# A minibinder against the U8 snoRNA-decapping enzyme

The target is the U8 snoRNA-decapping enzyme of Serrasalmidae, the piranha and pacu family, or possibly one domain of it. Its site consists mostly of loops, with a stretch of helix alongside. The binder has 77 residues. All structures and binding outcomes here are computed, and none has been measured.

Target sequence: MEEMEGQEISREEALSRVGYKHACHILLHADTRAKLFGKIPIKHVVLMQMRFDGLLGFPGGLVKPSEESLESGLSRELQEEVGVAVPVTVEDYVSSRLAPSPPQLITHFYTKKMSEPELVEIEKAAVANAVDHGLEVLGMVRVPLYTLRNGGGLPWFLSHSFISNSRAQLLGALQRLRLVPQGALDEAVKQAEHMRHARKADPH

Starting binder: MYEELKKEIEEFLKKVKDMSNEEALEALEDFIAEKSKSTDFDLFLFLEEEEGKPYYLISVTKKDTGELVGEFEQEIK

Folding the sequences together gives this model.
């Protein structure tokens, strides 16, 4: 686990803190009948983004609670970022966390299940988005939920660098939504941590 | 103790061969969860690929030591 995970706080406390900026992000997911290599049921799709800086994150952005609700702001950011209306409601809310960096930032996390066709439309729209801020997002990616021997798939994905609280948000969502068997999730986390240590230790 | 689990895995995999790919994955995940819970071993399901052919690999480790004591391959139709 990265030491940079921020402390969870209640939504009420988050909204009462003076001088804090707020960011809202969402995990969009769907069930799928798609098969990897035509044979292996994938079962679920989970979307994240590769950012301009190479870090993984979720779609979303800054929201000013003094000007609009968290949900309204997140919906507005999603429309701008992926070009498709994604209505977000309070029922989609999961958690609020202090960001480990920068200081005075609170991140709010949402999950929303949608149909596979709706999720595919989001992927298509994200590719077609041509605004300057589209360069800030290099692409939408599907999270591999399977584990290969030697750690390919979910372990390798989890060993990558994530922005702010997004790794903790992903892990919590995979567990809460039961998108990966718990034993497999625990193993993937252990392998990811091993991979990170192996890269830092460089056997030279 | 592992010998009994080994026989259970082998018999289970014979049943998996007759399942659809969707049924097989669900059954494998359920079996692994149940045996990891009810025995002194941890089972893990891996996806592998060899020469363009995917297959499942089940690994079995001792809970107390982490020692790998067995591996089983299951071809995917």
């Amino acid at each position: 686990m990265e030491e940079m995970e921020g402390q969870e706080i209640s939504r009420e406390e988050a909204l009462s803190r003076v001088g804090y900026k707020h960011a809202c992000h969402i995990l969009l997911h769907a069930d799928t009948r798609a098969k990897l290599f035509g044979k292996i049921p994938i079962k679920h799709v989970v979307l994240m983004q590769m950012r301009f800086d190479g870090l993984l994150g979720f779609p979303g952005g800054l929201v000013k609670p003094s000007e609009e609700s968290l949900e309204s702001g997140l919906s507005r950011e999603l429309q701008e970022e992926v070009g498709v209306a994604v209505p977000v409601t309070v029922e989609d809310y999961v958690s609020s966390r202090l960001a480990p960096s920068p200081p005075q930032l609170i991140t709010h996390f949402y999950t929303k299940k949608m149909s596979e066709p709706e999720l595919v439309e989001i992927e298509k729209a994200a590719v077609a988005n041509a605004v300057d801020h589209g360069l800030e997002v290099l692409g939408m990616v599907r999270v591999p939920l399977y584990t290969l021997r030697n750690g390919g798939g979910l372990p390798w994905f989890l060993s990558h660098s994530f922005i702010s609280n997004s790794r903790a948000q992903l892990l919590g969502a995979l567990q809460r939504l039961r998108l990966v068997p718990q034993g497999a999730l625990d193993e993937a986390v252990k392998q990811a941590e091993h991979m990170r240590h192996a890269r830092k230790a460089d056997p030279h | 103790m592992y010998e009994e689990l080994k026989k259970e895995i082998e018999e289970f995999l014979k049943k998996v061969k007759d399942m659809s790919n969707e049924e097989a994955l669900e059954a494998l995940e359920d079996f692994i969860a149940e045996k990891s819970k009810s025995t002194d071993f941890d089972l893990f399901l891996f996806l592998e690929e060899e020469e363009g052919k995917p297959y499942y690999l089940i690994s079995v480790t001792k809970k107390d030591t982490g020692e790998l004591v067995g591996e089983f391959e299951q071809e995917i139709k």

## The sheet and the second helix

Leu57Val/Ile76Val is a predicted improvement on the starting design. Binder Val76, on the third strand, keeps isoleucine's contact with target Lys39 and Ile40 and adds a backbone hydrogen bond to Lys39. Val57 lets go of target Arg149, which gains a salt bridge from binder Glu73. The new polar contacts may explain the gain, and this mutant becomes the running best.

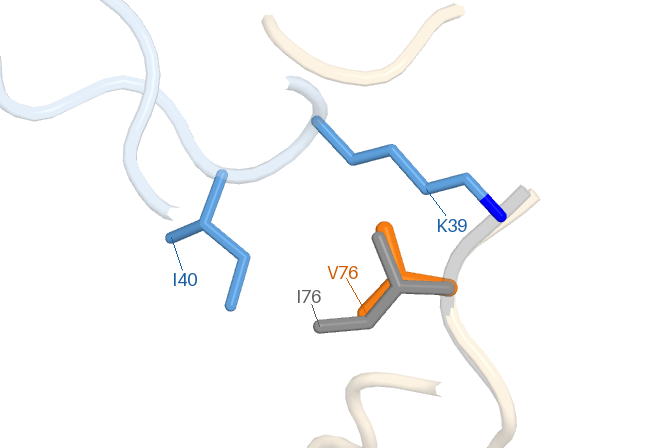
Ile76Val beside target Lys39 and Ile40, with the old side chain gray, the new one orange and target residues blue. These views use one predicted model apiece and draw its polar contacts as dashes; the description keeps to bonds found in a majority of the models.

Should the binder carry Leu25Val/Leu47Asp, its predicted affinity falls sharply. The mutant cannot be placed reliably on the target. Binder Leu25, on the second helix, normally meets target Pro41 and Lys43. Leu47, on the first strand, lies against target Ile40, Tyr146 and Leu148 while its backbone pairs with Thr147 and Arg149. A carboxylate in that greasy patch is probably costly, though Val25 may contribute.

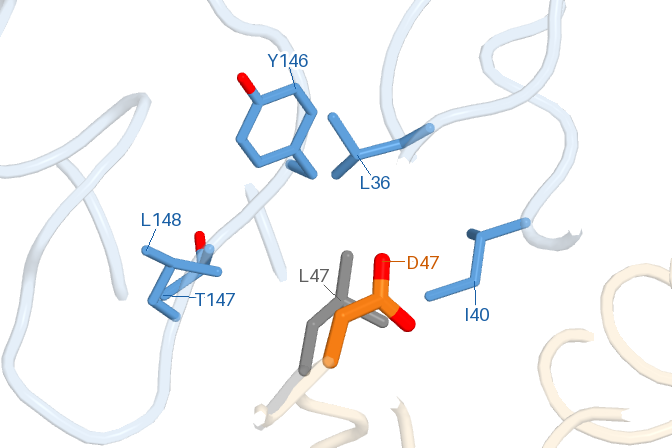
Leu47Asp laid onto the earlier pose, among target Leu36, Ile40, Tyr146, Thr147 and Leu148.

Glu22Gln/Leu25Gln is predicted to bind more loosely than the running best. Its placement is uncertain, but Gln22 lacks the charge for Glu22's salt bridge to target Lys35, and Gln25 puts a polar amide where leucine covered target Pro41.

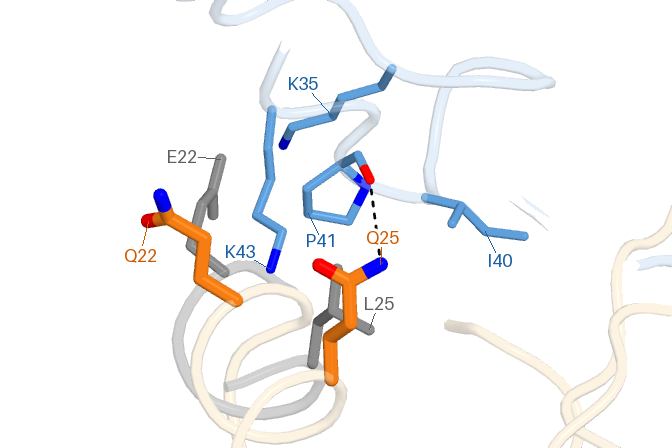
Glu22Gln/Leu25Gln near target Lys35, Ile40, Pro41 and Lys43.

Glu22Leu/Glu48Ile leaves predicted binding about as it was, and is not kept. The binder gives up salt bridges to target Lys35 and Arg149. However, Leu22 reaches Lys43 as well as Pro41, and Ile48 still rests on Arg149, so nonpolar contact may offset the lost charges.

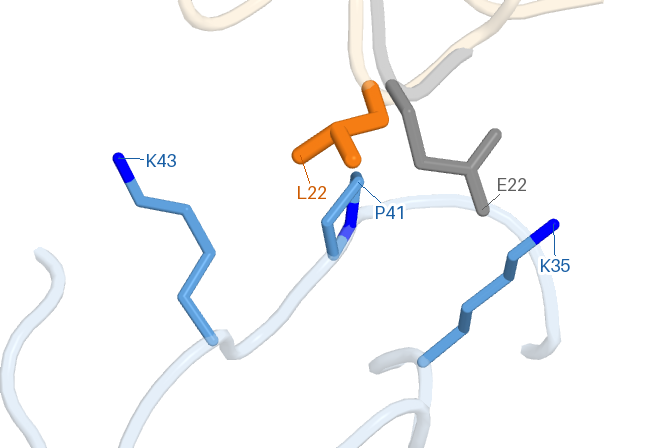
Glu22Leu with target Lys35, Pro41 and Lys43.

For Phe44Tyr/Leu45Phe/Leu47Asp/Glu73Trp, the computed outcome is a large loss. No dependable pose emerges. In the running best, Phe44 meets target Glu187, Leu45 grazes Thr147 and Glu73 pairs with Arg149. Asp47 is again a suspect, but the added bulk and the removal of Glu73's charge could also matter.

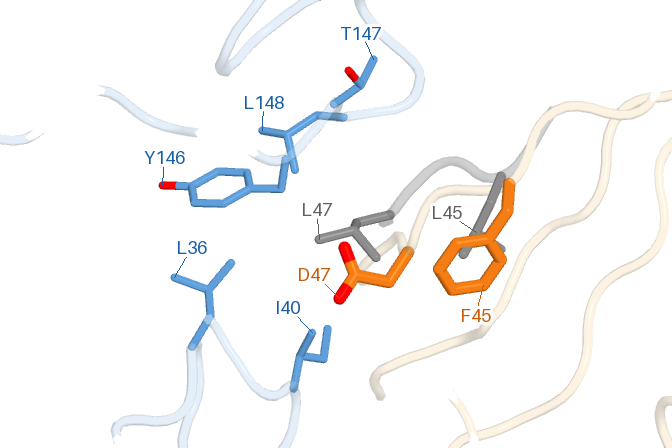
Leu45Phe/Leu47Asp laid onto the earlier pose, near target Leu36, Ile40, Tyr146, Thr147 and Leu148.

Glu22Gln alone is a predicted impairment. Glutamine keeps the contact with target Pro41 but loses the Lys35 salt bridge. Unlike Leu22, it gains nothing at Lys43, which suggests that this charge is worth keeping unless something compensates.

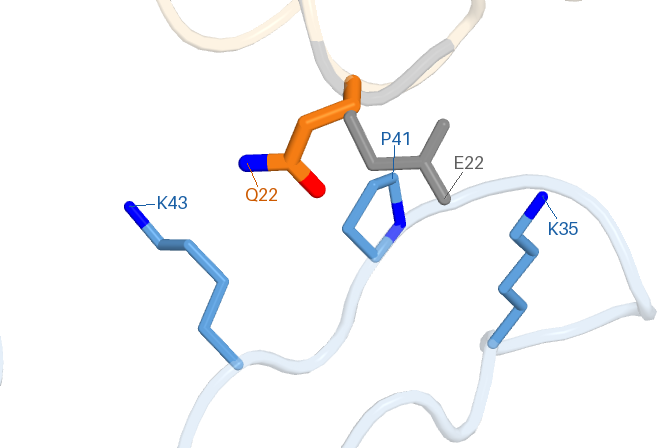
Glu22Gln with target Lys35, Pro41 and Lys43.

## Around target Leu148 and Arg149

Phe46Ile is a predicted improvement and becomes the running best. On the first strand, isoleucine keeps the ring's contacts with target Leu148 and Arg149 but drops Thr147, and binder Val76 loses its hydrogen bond to Lys39. The contacts do not explain the gain. Isoleucine's preference for strands may help steady the segment that pairs with the target.

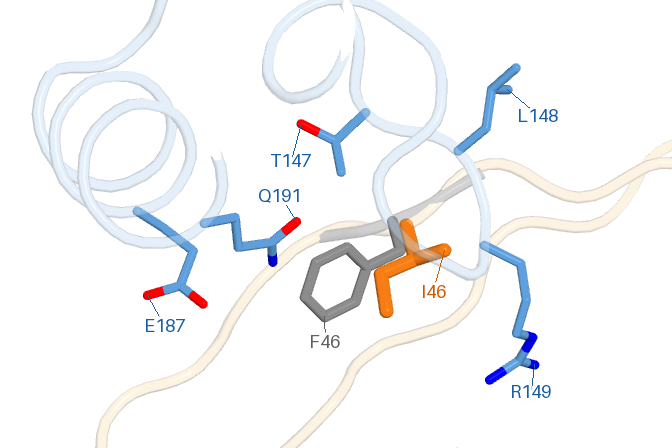
Phe46Ile with target Thr147, Leu148, Arg149, Glu187 and Gln191.

With Glu71Tyr, affinity is expected to fall steeply. Binder Glu71, on the third strand, forms a salt bridge with target Arg149, whereas tyrosine only brushes it. Binder Ile46 also loses touch with the arginine. The carboxylate probably helps hold this flexible, positive side chain against the sheet.

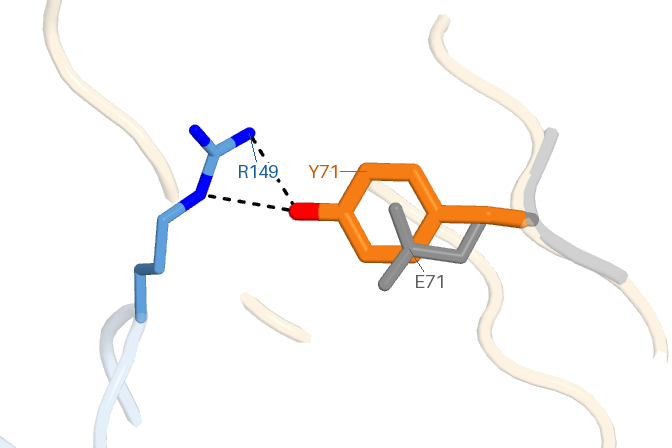
Glu71Tyr beside target Arg149.

## Around the target's Ile40 loop

Ile46Ser/Leu47Gly/Pro54Glu/Val76Tyr is modelled as far looser than the running best. Its binding mode is unresolved. Ser46 and Gly47 strip away the side chains that met target Leu148, Ile40 and Tyr146. Glu54 puts a charge where proline met Phe37, Lys39 and Ile40, and Tyr76 adds bulk by the same loop. Any of these could be responsible.

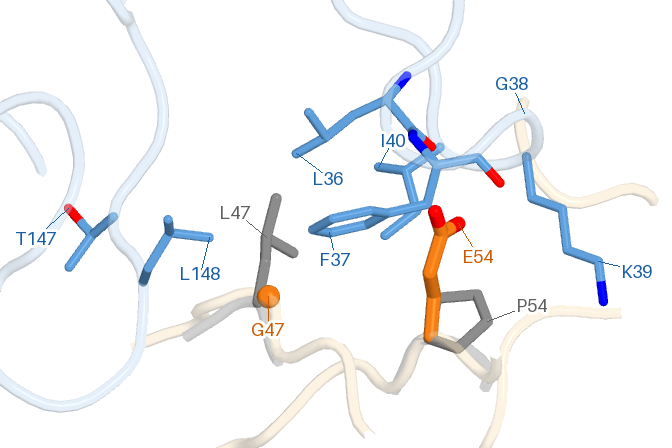
Leu47Gly/Pro54Glu laid onto the earlier pose, near target Leu36, Phe37, Lys39, Ile40 and Leu148.

Asn21Asp/Leu45Gln/Leu47Thr/Tyr56Val greatly reduces predicted binding. The model finds no convincing placement. Aspartate's side chain cannot donate a hydrogen bond as Asn21 may do to the backbone of target Lys39, and Gln45 makes a marginal contact polar. Thr47 and Val56 both shorten side chains that covered target Ile40, plausibly leaving it exposed.

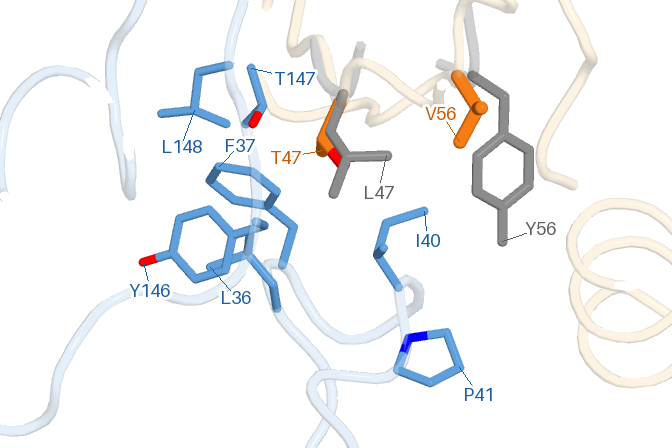
Leu47Thr/Tyr56Val near target Leu36, Phe37, Ile40, Pro41 and Tyr146.

## The second helix and target Lys43

The computed outcome of Lys6Glu/Glu29Tyr/Asp42Asn/Tyr56Phe is an improvement, giving a new running best. Tyr29 gives up a salt bridge to target Lys43 but stays on Pro181, a good partner for an aromatic ring. Phe56 still covers target Ile40, while Glu6 and Asn42 make no lasting contact. Binder Leu47 gains target Leu36, and Leu25 loses Lys43. Better nonpolar packing is plausible, but no single change can take the credit.

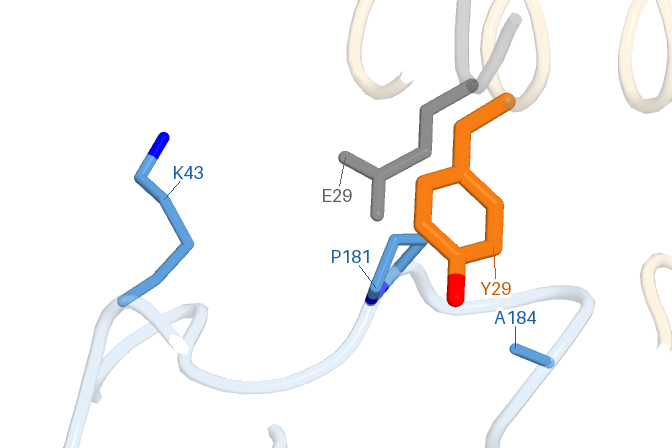
Glu29Tyr with target Lys43, Pro181 and Ala184.

Met1Gly/Glu26Asp is a predicted improvement and is carried forward. Binder Asp26 keeps the salt bridge to target Lys43 with a shorter side chain, and position 1 stays clear of the target. The contacts are unchanged and leave the gain unexplained.

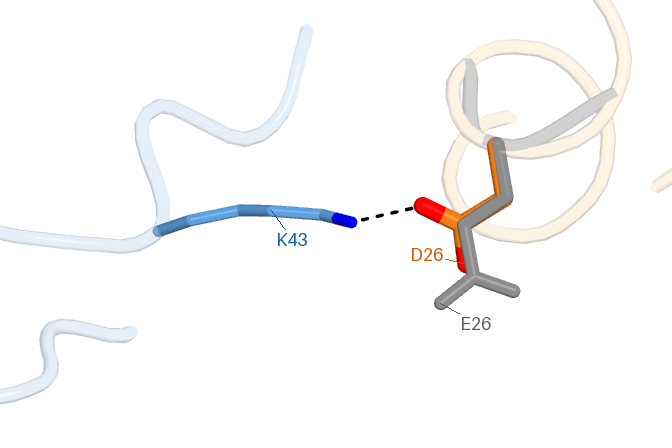
Glu26Asp beside target Lys43.

## The first strand and neighboring helix

Leu25Ala/Glu48Asp is a large predicted regression from the running best. Asp48 keeps the salt bridge to target Arg149, which also regains bonds to binder Glu73 and the Leu47 backbone. Ala25, however, no longer reaches target Pro41. That lost packing is the likelier cause, consistent with the setbacks of the Val25 and Gln25 mutants, though position 25 never changes alone.

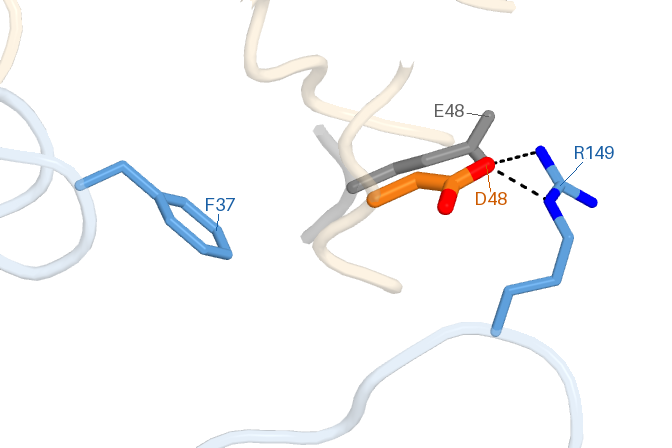
Glu48Asp with target Phe37 and Arg149.

Should the binder carry Tyr29Val/Glu49Met, its modelled affinity drops sharply. The complex has no trustworthy pose. Valine is less suited to a helix and may not reach target Pro181, while Met49 replaces a glutamate that lay against target Phe37. Their effects cannot be separated.

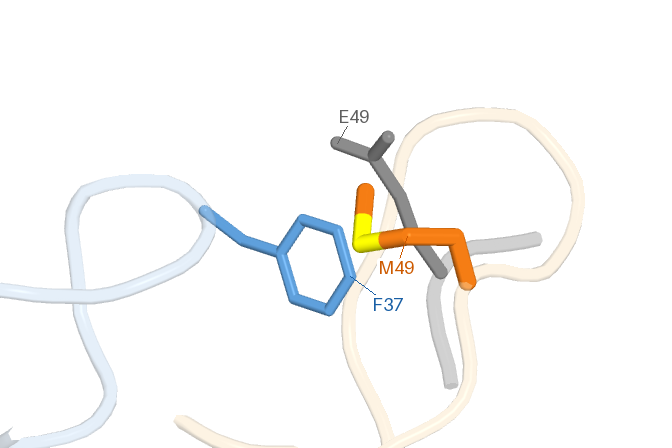
Glu49Met laid onto the earlier pose, beside target Phe37.

Leu45Val/Glu48Met is expected to be much looser than the running best. Its position on the target is uncertain. Met48 cannot form the salt bridge to target Arg149, but the earlier Ile48 mutant tolerated that loss, so charge is an incomplete explanation. Leu45 only skims target Thr147, and shortening it might instead disturb the binder's own fold.

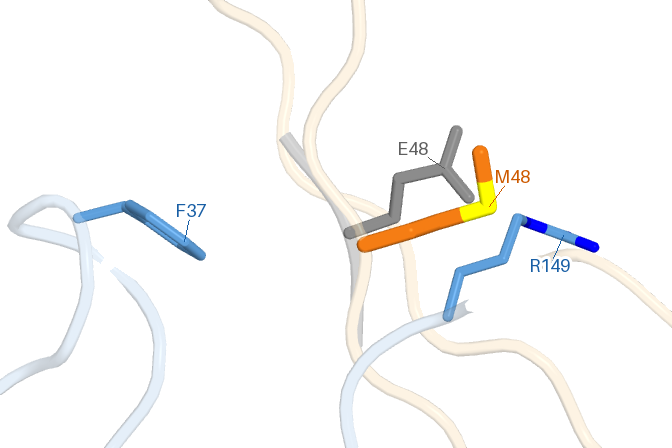
Glu48Met with target Phe37 and Arg149.

Ile32Val/Phe44Ile/Glu50Lys/Glu51Asn boosts predicted binding and becomes the running best. Only position 44 of these touches the target, and isoleucine keeps its contact with Glu187. Elsewhere, binder Leu25 and Pro54 settle against target Ile40 and Tyr29 reaches Ala184, while Ile46 loses Arg149. A small shift in how the binder sits may account for the gain.

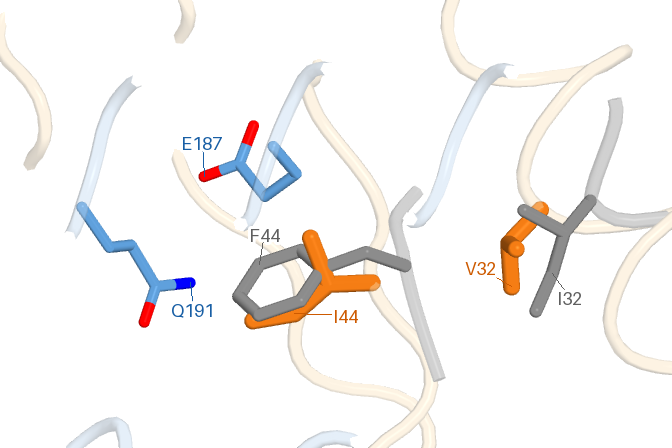
Ile32Val/Phe44Ile with target Glu187 and Gln191.

## The resulting design

This last mutant is the best overall, predicted to bind far better than the start and modelled with a confident interface.

Final binder: GYEELEKEIEEFLKKVKDMSNEEALDALYDFVAEKSKSTDFNLILILEEKNGKPYFVISVTKKDTGELVGEFEQEVK

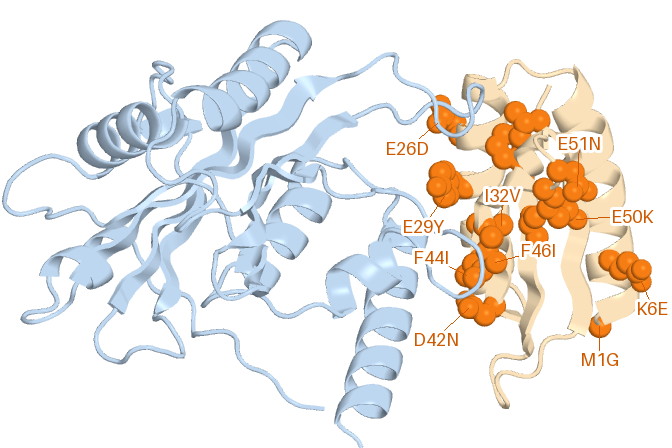
The final complex, with the target pale blue, the binder pale orange and side chains that differ from the start as orange spheres.

## What this target wants

The predictions favor a nonpolar cover over target Ile40, supplied by binder Leu25, Leu47, Pro54, Phe56 and Val76. Leu47 appears central, since it also meets target Leu36 and Tyr146 and pairs its backbone with Thr147. Leu25 additionally covers target Pro41. Isoleucine suits binder position 46, against target Leu148. The best design also has Ile44 against target Glu187 and Tyr29 over Pro181 and Ala184.

Around this center, the predictions favor acidic side chains facing the target's positive ones: binder Glu71 above all, with Glu48, for Arg149, and Asp26 for Lys43. Binder Asn21 and Asn42 add hydrogen bonds to the target's Lys39 backbone and Glu187.

The models argue against tyrosine at binder position 71 and glutamine at 22, each tested alone. They also discourage smaller or polar residues at 25 and 47, although that evidence comes only from combined changes.